The starting design is a nanobody that sits against the strands and neighbouring loops of a NUDIX hydrolase from Paenibacillus, touching it with all three CDRs. The structures and binding effects described here come from prediction, and none has been measured.

Target sequence: MQTRAVKVVAIHNNKLVIVKQFREGKRKFTYELPGGRIEHAEQPRQGALRELSEETGLIAGSLKELGTYRVANNPVVVTLYFTDHIIRQQQQHLDNDEQIYVLYVNVDDALKYVGNGTWPDVRLGIGLILARAKGLI

Starting nanobody: QVQLVESGGGLVQVGGSLRLSCVVSGSVPYNFLMGWYRQAPGKRREMVADISNKGYTEYAGSVKGRFTISRDNAKKTSYLQMNNVKPEDTGVYYCRLLSDGDYWGQGTQVTVSS

A model of the two together, with the target as the first chain:
Amino acid sequence: MQTRAVKVVAIHNNKLVIVKQFREGKRKFTYELPGGRIEHAEQPRQGALRELSEETGLIAGSLKELGTYRVANNPVVVTLYFTDHIIRQQQQHLDNDEQIYVLYVNVDDALKYVGNGTWPDVRLGIGLILARAKGLI
Amino acid sequence: QVQLVESGGGLVQVGGSLRLSCVVSGSVPYNFLMGWYRQAPGKRREMVADISNKGYTEYAGSVKGRFTISRDNAKKTSYLQMNNVKPEDTGVYYCRLLSDGDYWGQGTQVTVSS
């Protein structure tokens, strides 16, 4: 069975939500969209809402699907979502092994960091491109 | 409510050492990132070092091997040990705390003289 994951391009108070996460396997911090793997019986949309809430504390009232992509040489299928309708904020609920910090950044600054390789996560880059192409950011 | 109080800045000779401290007061969630940034005259503010709740660190390439960030979680304090300082280390050093919000200290001047 193929691994399914979700990522969310979230705008809160006119800022892009980025998670800065320490990845123990890489022994470094990464800058990513909020998201993660979907649980077995979980629908992608519900997984996106859950991951956004767990990692950032942000509760979205709506999500728009940006697209679904397969990562080359990797059995992972990723569904990307967009929201600018954050209705509530609560505390993070992280797993014991997670070190995730929430950044609120200007969209144009994020695009600059993606474009110059400072933030190399491909799903972040694709998410921003799709959101910009749809006029959402 | 959250306050960051920096100390330890001043004048230091090239090749010397200086230790900066940042004390956090007020209520923050347990999971917060401490960091140090600096701004030299005419330059943009840049990251110097970050340290996670569990002690994992990230350094700017220009300071790696010379500076060490550490933290005391019980005292909610971050330290930046600056060794073998160079003229290009001159600038205003800012403490940063990232948690449910993004907080900055007032900055402390570090001046490296020959």

Residues are numbered sequentially along each chain, not by an antibody scheme. The interface centres on target Tyr101, which is surrounded by binder Asn31, Leu33, Ser52, Asn53 and Leu98. Binder Asp50 and Glu58 form salt bridges with target Lys20, while binder Tyr56 lies against target Phe22 and Gln99. Each mutant is built on the working design, the best so far, and compared with it.

With p.Leu33Phe/p.Asp50Tyr/p.Tyr56Asn, predicted affinity falls sharply. Binder Leu33 normally fits against target Lys20, Phe29 and Tyr101, and binder Asp50 pairs with that same lysine. Larger rings could crowd this spot while removing a salt bridge, but the mutant has no reliable pose and the mutations cannot be judged separately.

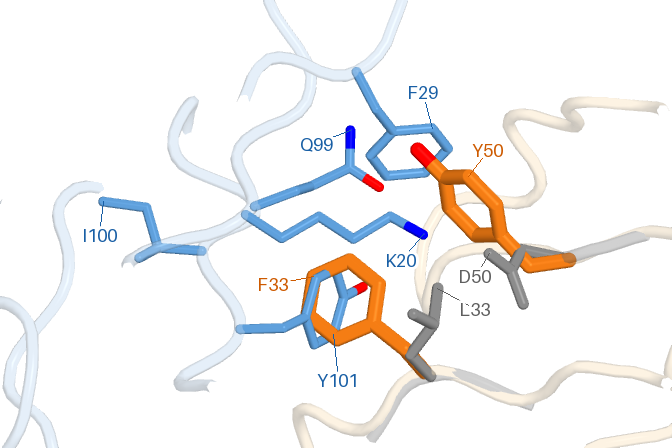
Mutations p.Leu33Phe/p.Asp50Tyr on the earlier pose, with old side chains gray, new ones orange and target residues, including Lys20, Phe29 and Tyr101, blue. Only one of the repeated predictions is pictured each time, with dashes for its possible hydrogen bonds; the text follows the consensus of the predictions, so the two can differ.

The mutant p.Pro29Gln/p.Tyr56His comes out far behind in the prediction. Binder Pro29 only grazes target Gln91, whereas binder Tyr56 rests on target Phe22 and Gln99. That makes the histidine the likelier cause, though there is no dependable complex to confirm it.

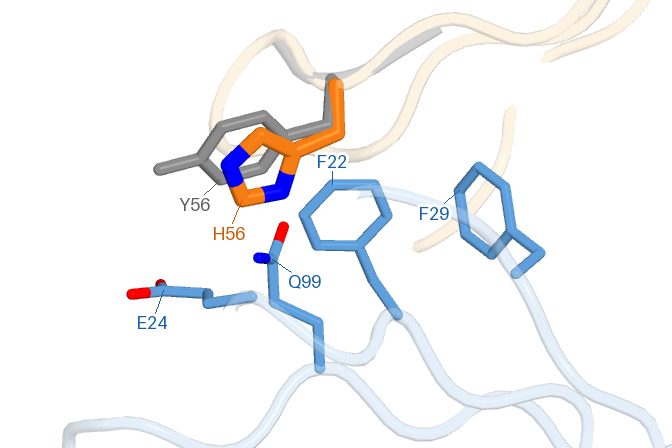
Mutation p.Tyr56His on the earlier pose, near target Phe22, Glu24, Phe29 and Gln99.

For p.Tyr56Lys alone, computed binding goes down steeply. The model cannot place this mutant with confidence. A charged amine is probably a poor neighbour for the ring of target Phe22, where the tyrosine lay.

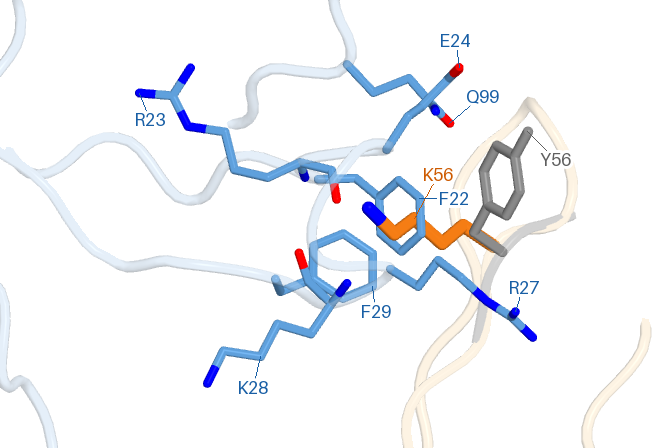
Mutation p.Tyr56Lys on the earlier pose, with target Phe22, Glu24, Arg27 and Phe29.

The single mutation p.Tyr56Asn makes the nanobody much less likely to bind, by the model. Again no trustworthy pose emerges. Asparagine is neutral, so the difficulty beside target Phe22 may be polarity in general.

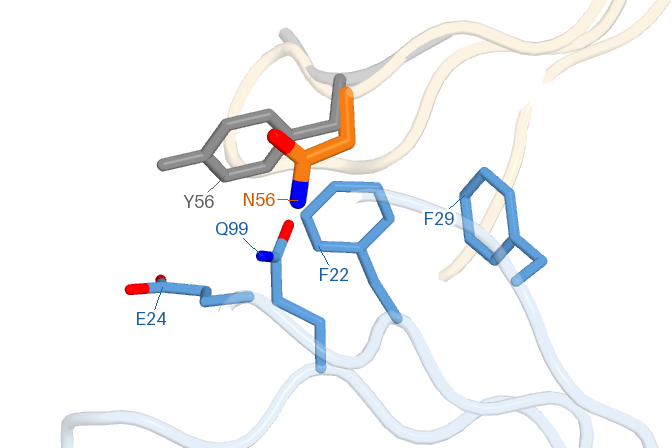
Mutation p.Tyr56Asn on the earlier pose, beside target Phe22, Phe29 and Gln99.

With p.Leu33Ser, predicted affinity is far lower. Leucine covers target Phe29, Tyr101 and Lys20, and a short, polar serine presumably cannot fill that largely hydrophobic space. The mutant's placement is uncertain, and the starting nanobody remains the working design.

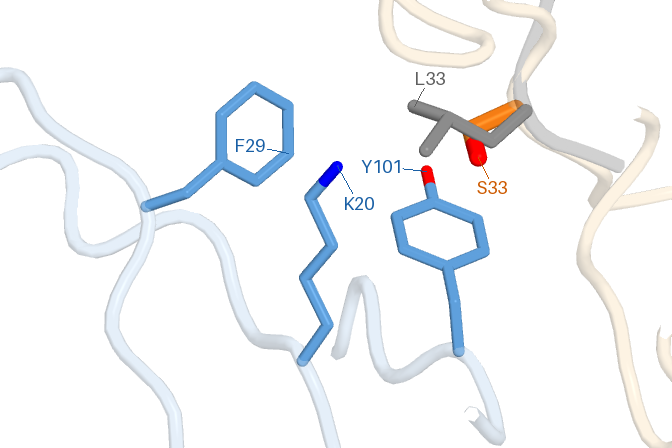
Mutation p.Leu33Ser among target Lys20, Phe29 and Tyr101.

The mutant p.Phe32Tyr/p.Leu98Ile/p.Asp100Asn comes out ahead in the prediction and becomes the working design. Binder Asp100 only brushed target Gln89. Asn100 hydrogen-bonds to that residue through its own backbone, bonds to the backbone of target Gln90, and leans on target Gln91. Binder position 32 stays marginal, and Ile98 touches target Tyr101, Val102 and Leu103 more lightly than leucine did. The contacts point to the amide, which can donate hydrogen bonds where aspartate cannot, but its contribution is not isolated.

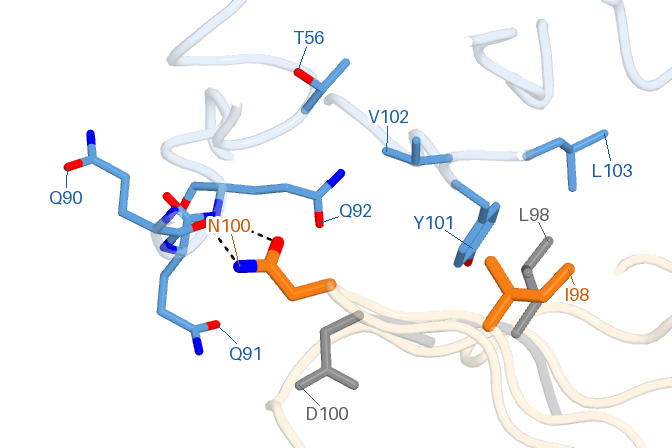
Mutations p.Leu98Ile/p.Asp100Asn with target Gln90, Gln91, Tyr101, Val102 and Leu103.

Adding p.Lys54Arg/p.Tyr56Asn sends computed binding far down. In the working design, binder Lys54 meets target Gln99 and binder Tyr56 meets target Phe22, while the mutant has no credible pose. The asparagine was already damaging alone, so little can be learned about the arginine.

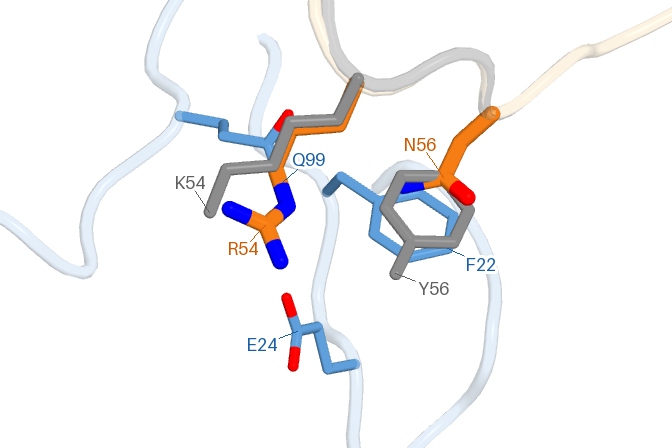
Mutations p.Lys54Arg/p.Tyr56Asn on the earlier pose, near target Phe22, Glu24 and Gln99.

With p.Gly101Leu, predicted affinity rises, and the mutation is kept. Glycine had no consistent contact and leucine only skims target Gln89, so the main changes lie elsewhere. Binder Ser99 gains a backbone-to-backbone hydrogen bond with target Val102, binder Ser52 meets target Phe29, and the backbone of binder Lys54 bonds to target Gln99. Binder Asn100 gives up its packing against target Gln91. Replacing a flexible glycine may steady CDR3 along the target strand.

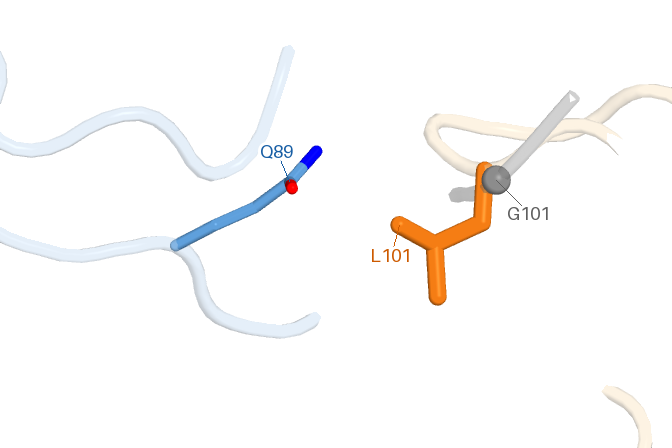
Mutation p.Gly101Leu beside target Gln89.

For p.Ser99Val, predicted affinity is lower. The backbone bond to target Val102 survives, but binder Ser52 loses its contacts with target Phe29 and Gln99. Binder Asn31 trades its hydrogen bond to the backbone of target Ile100 for packing against target Gln99. The branched valine may nudge the other loops out of position.

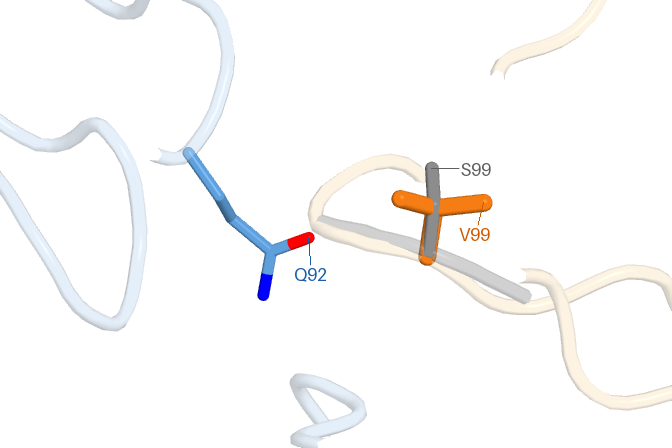
Mutation p.Ser99Val next to target Gln92.

The pair p.Ser52Ala/p.Ile98Asp comes out far behind in the prediction. Binder Ala52 still touches target Tyr101 but loses target Phe29 and, lacking a hydroxyl, the bond to target Gln99. Binder Ile98, which now sits against target Tyr101 and Leu103, becomes a carboxylate that hardly engages them. Binder Asn53, Lys54 and Asn100 also lose hydrogen bonds, and new packing by binder Leu101 and Asp102 does not compensate. Either mutation could be responsible.

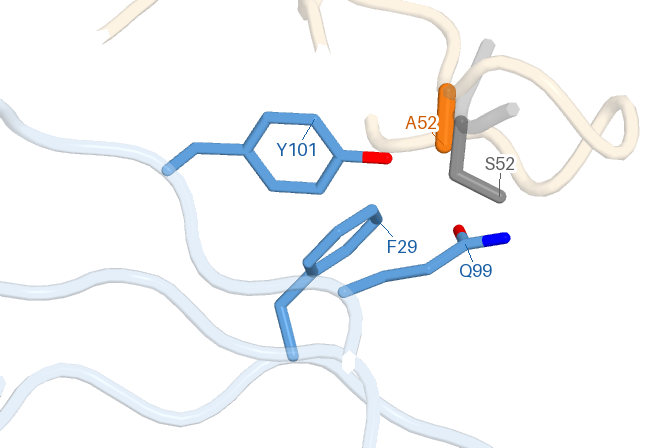
Mutation p.Ser52Ala with target Phe29, Gln99 and Tyr101.

Carrying p.Ser52Glu/p.Lys54Val, the nanobody is much less likely to bind, by the model. Both original residues contact target Gln99, and the serine also tucks against target Phe29 and Tyr101. Glutamate may be too large and charged for that niche, although no reliable pose supports the idea and the valine may contribute.

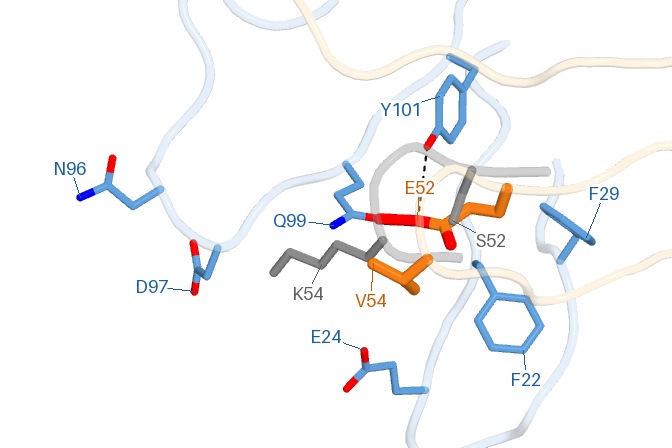
Mutations p.Ser52Glu/p.Lys54Val near target Phe29, Asn96, Gln99 and Tyr101.

With p.Tyr30Trp/p.Tyr56Ala, computed binding goes up, and both mutations join the working design. Binder Tyr30 only grazed target Leu94 and Asp95, whereas the larger tryptophan rests on target Asn96. Binder Lys54 gains a hydrogen bond to that residue's backbone and loses its bond to target Gln99. Binder Ala56 keeps the contacts that tyrosine was by now making with target Phe22 and Phe29, but drops those with target Glu24 and Gln99. A methyl group may suit this aromatic patch better than lysine or asparagine did, or the tryptophan may outweigh a cost from the alanine.

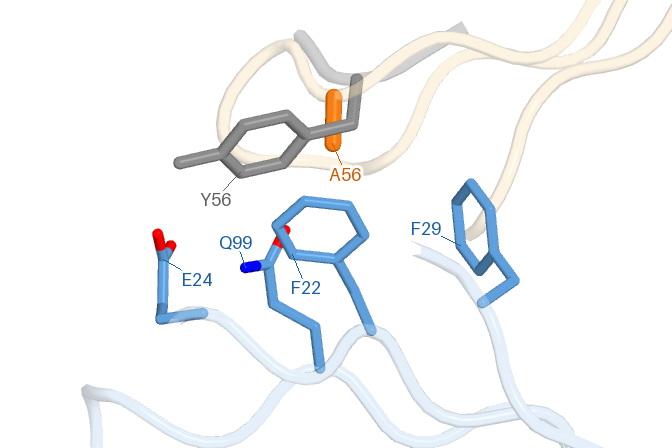
Mutation p.Tyr56Ala facing target Phe22, Glu24, Phe29 and Gln99.

The mutant p.Trp30Phe/p.Asn100Ile shows a large fall in predicted affinity. The smaller ring loses contact with target Asn96. Binder Asn100 at this stage hydrogen-bonds to the backbones of target Thr56 and Gln90, and through its own backbone to target Gln89 and Tyr104. Isoleucine merely leans on target Gln89. Losing that network is a plausible cause, though its effect cannot be separated from that of the smaller ring.

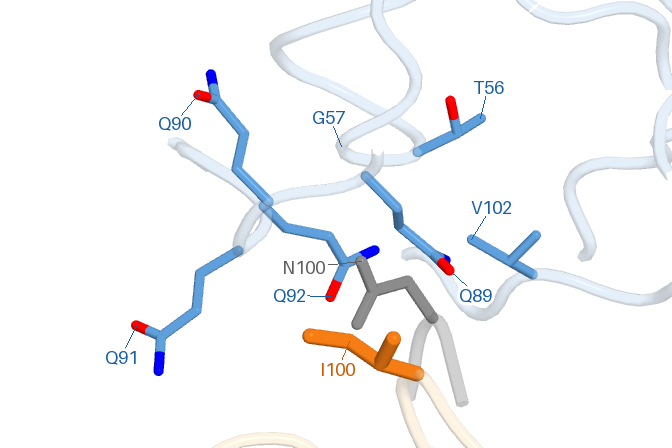
Mutation p.Asn100Ile among target Thr56, Gln89, Gln90, Gln92 and Val102.

For p.Asn31Ala, computed binding goes down sharply. Binder Asn31 lies against target Leu94 and Tyr101 and bonds to the backbone of target Ile100. Alanine holds none of these contacts and the pose shifts, separating binder Trp30 from target Asn96 and binder Ser52 from target Phe29 and Gln99. The asparagine appears to anchor more than its own loop.

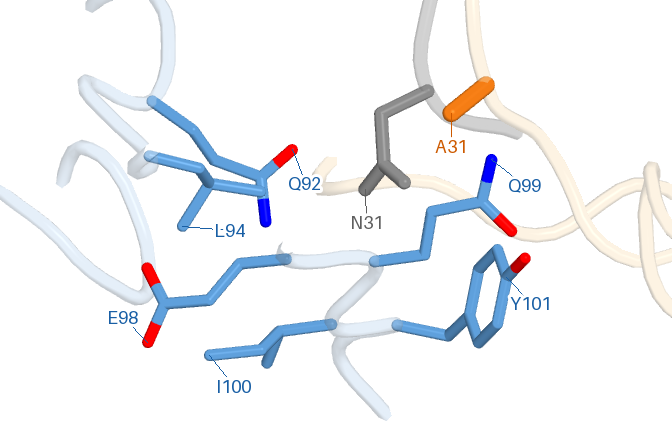
Mutation p.Asn31Ala with target Leu94, Ile100 and Tyr101.

With p.Asn31Leu, predicted affinity is also far lower. Leucine is close to asparagine in size, but its side chain cannot hydrogen-bond to target Ile100, and the model finds no convincing pose. Bulk alone seems insufficient here.

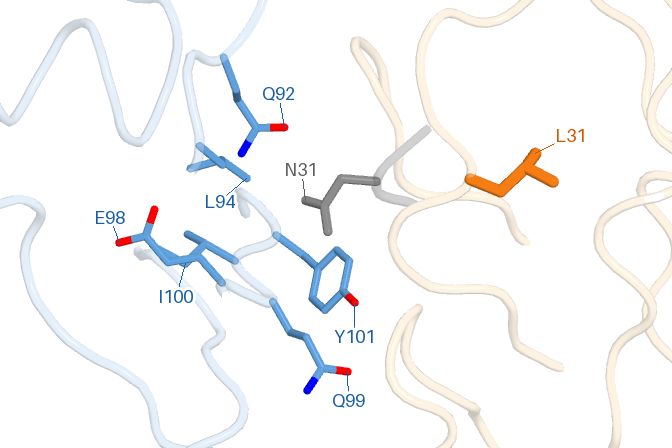
Mutation p.Asn31Leu on the earlier pose, near target Leu94, Ile100 and Tyr101.

The combination p.Pro29Tyr/p.Asn31Ile/p.Glu58Asp comes out far behind in the prediction. Binder Pro29 has no lasting contact to lose, but isoleucine removes the amide at position 31, and aspartate shortens the reach toward target Lys20 and Phe29. The pose is uncertain, though the single mutants suggest that losing Asn31 could be enough.

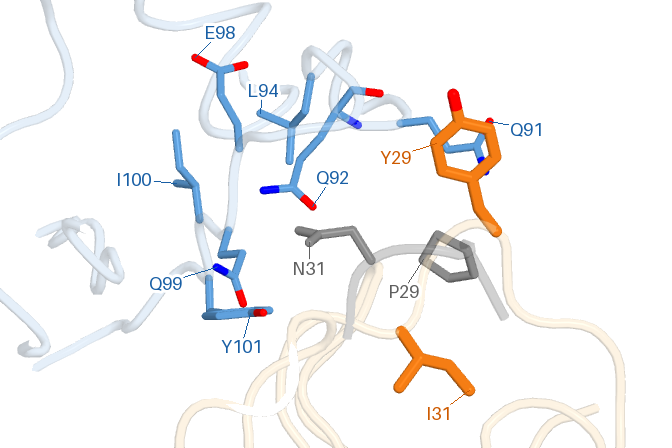
Mutations p.Pro29Tyr/p.Asn31Ile on the earlier pose, with target Gln91, Leu94, Ile100 and Tyr101.

The best design overall carries p.Tyr30Trp/p.Phe32Tyr/p.Tyr56Ala/p.Leu98Ile/p.Asp100Asn/p.Gly101Leu. Its predicted affinity is far higher than that of the starting nanobody, and its interface is modelled with confidence.

Final nanobody: QVQLVESGGGLVQVGGSLRLSCVVSGSVPWNYLMGWYRQAPGKRREMVADISNKGATEYAGSVKGRFTISRDNAKKTSYLQMNNVKPEDTGVYYCRLISNLDYWGQGTQVTVSS

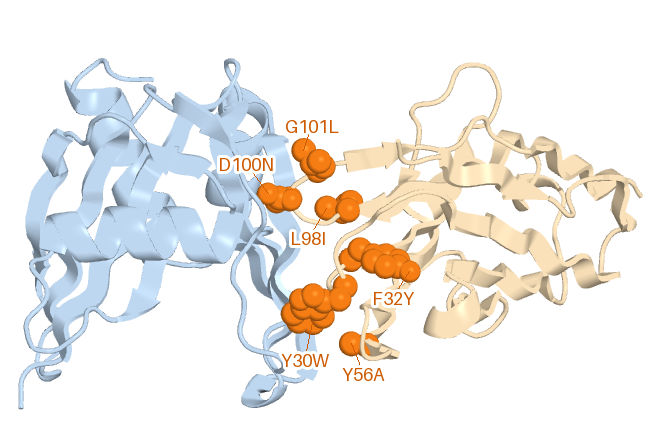
The whole final complex, with the target pale blue, the binder pale orange and side chains that differ from the start as orange spheres.

The predictions favor a binder that surrounds target Tyr101 and hydrogen-bonds to the nearby target backbone. The clearest preferences are binder Asn31, whose amide reaches target Ile100, and binder Leu33, which covers target Lys20, Phe29 and Tyr101. In CDR3 they favor serine over valine at 99 and leucine over glycine at 101.

On the less direct evidence of combined mutations, they also favor binder Asn100 for its hydrogen bonds, a large ring at 30, a small hydroxyl at 52 and an aliphatic side chain at 98, with Asp50 and Glu58 kept beside target Lys20. Binder position 56 accepts tyrosine, or alanine when accompanied by Trp30. The changes to avoid are lysine or asparagine at 56, serine at 33 and nonpolar replacements at 31, and probably also acidic side chains at 52 and 98.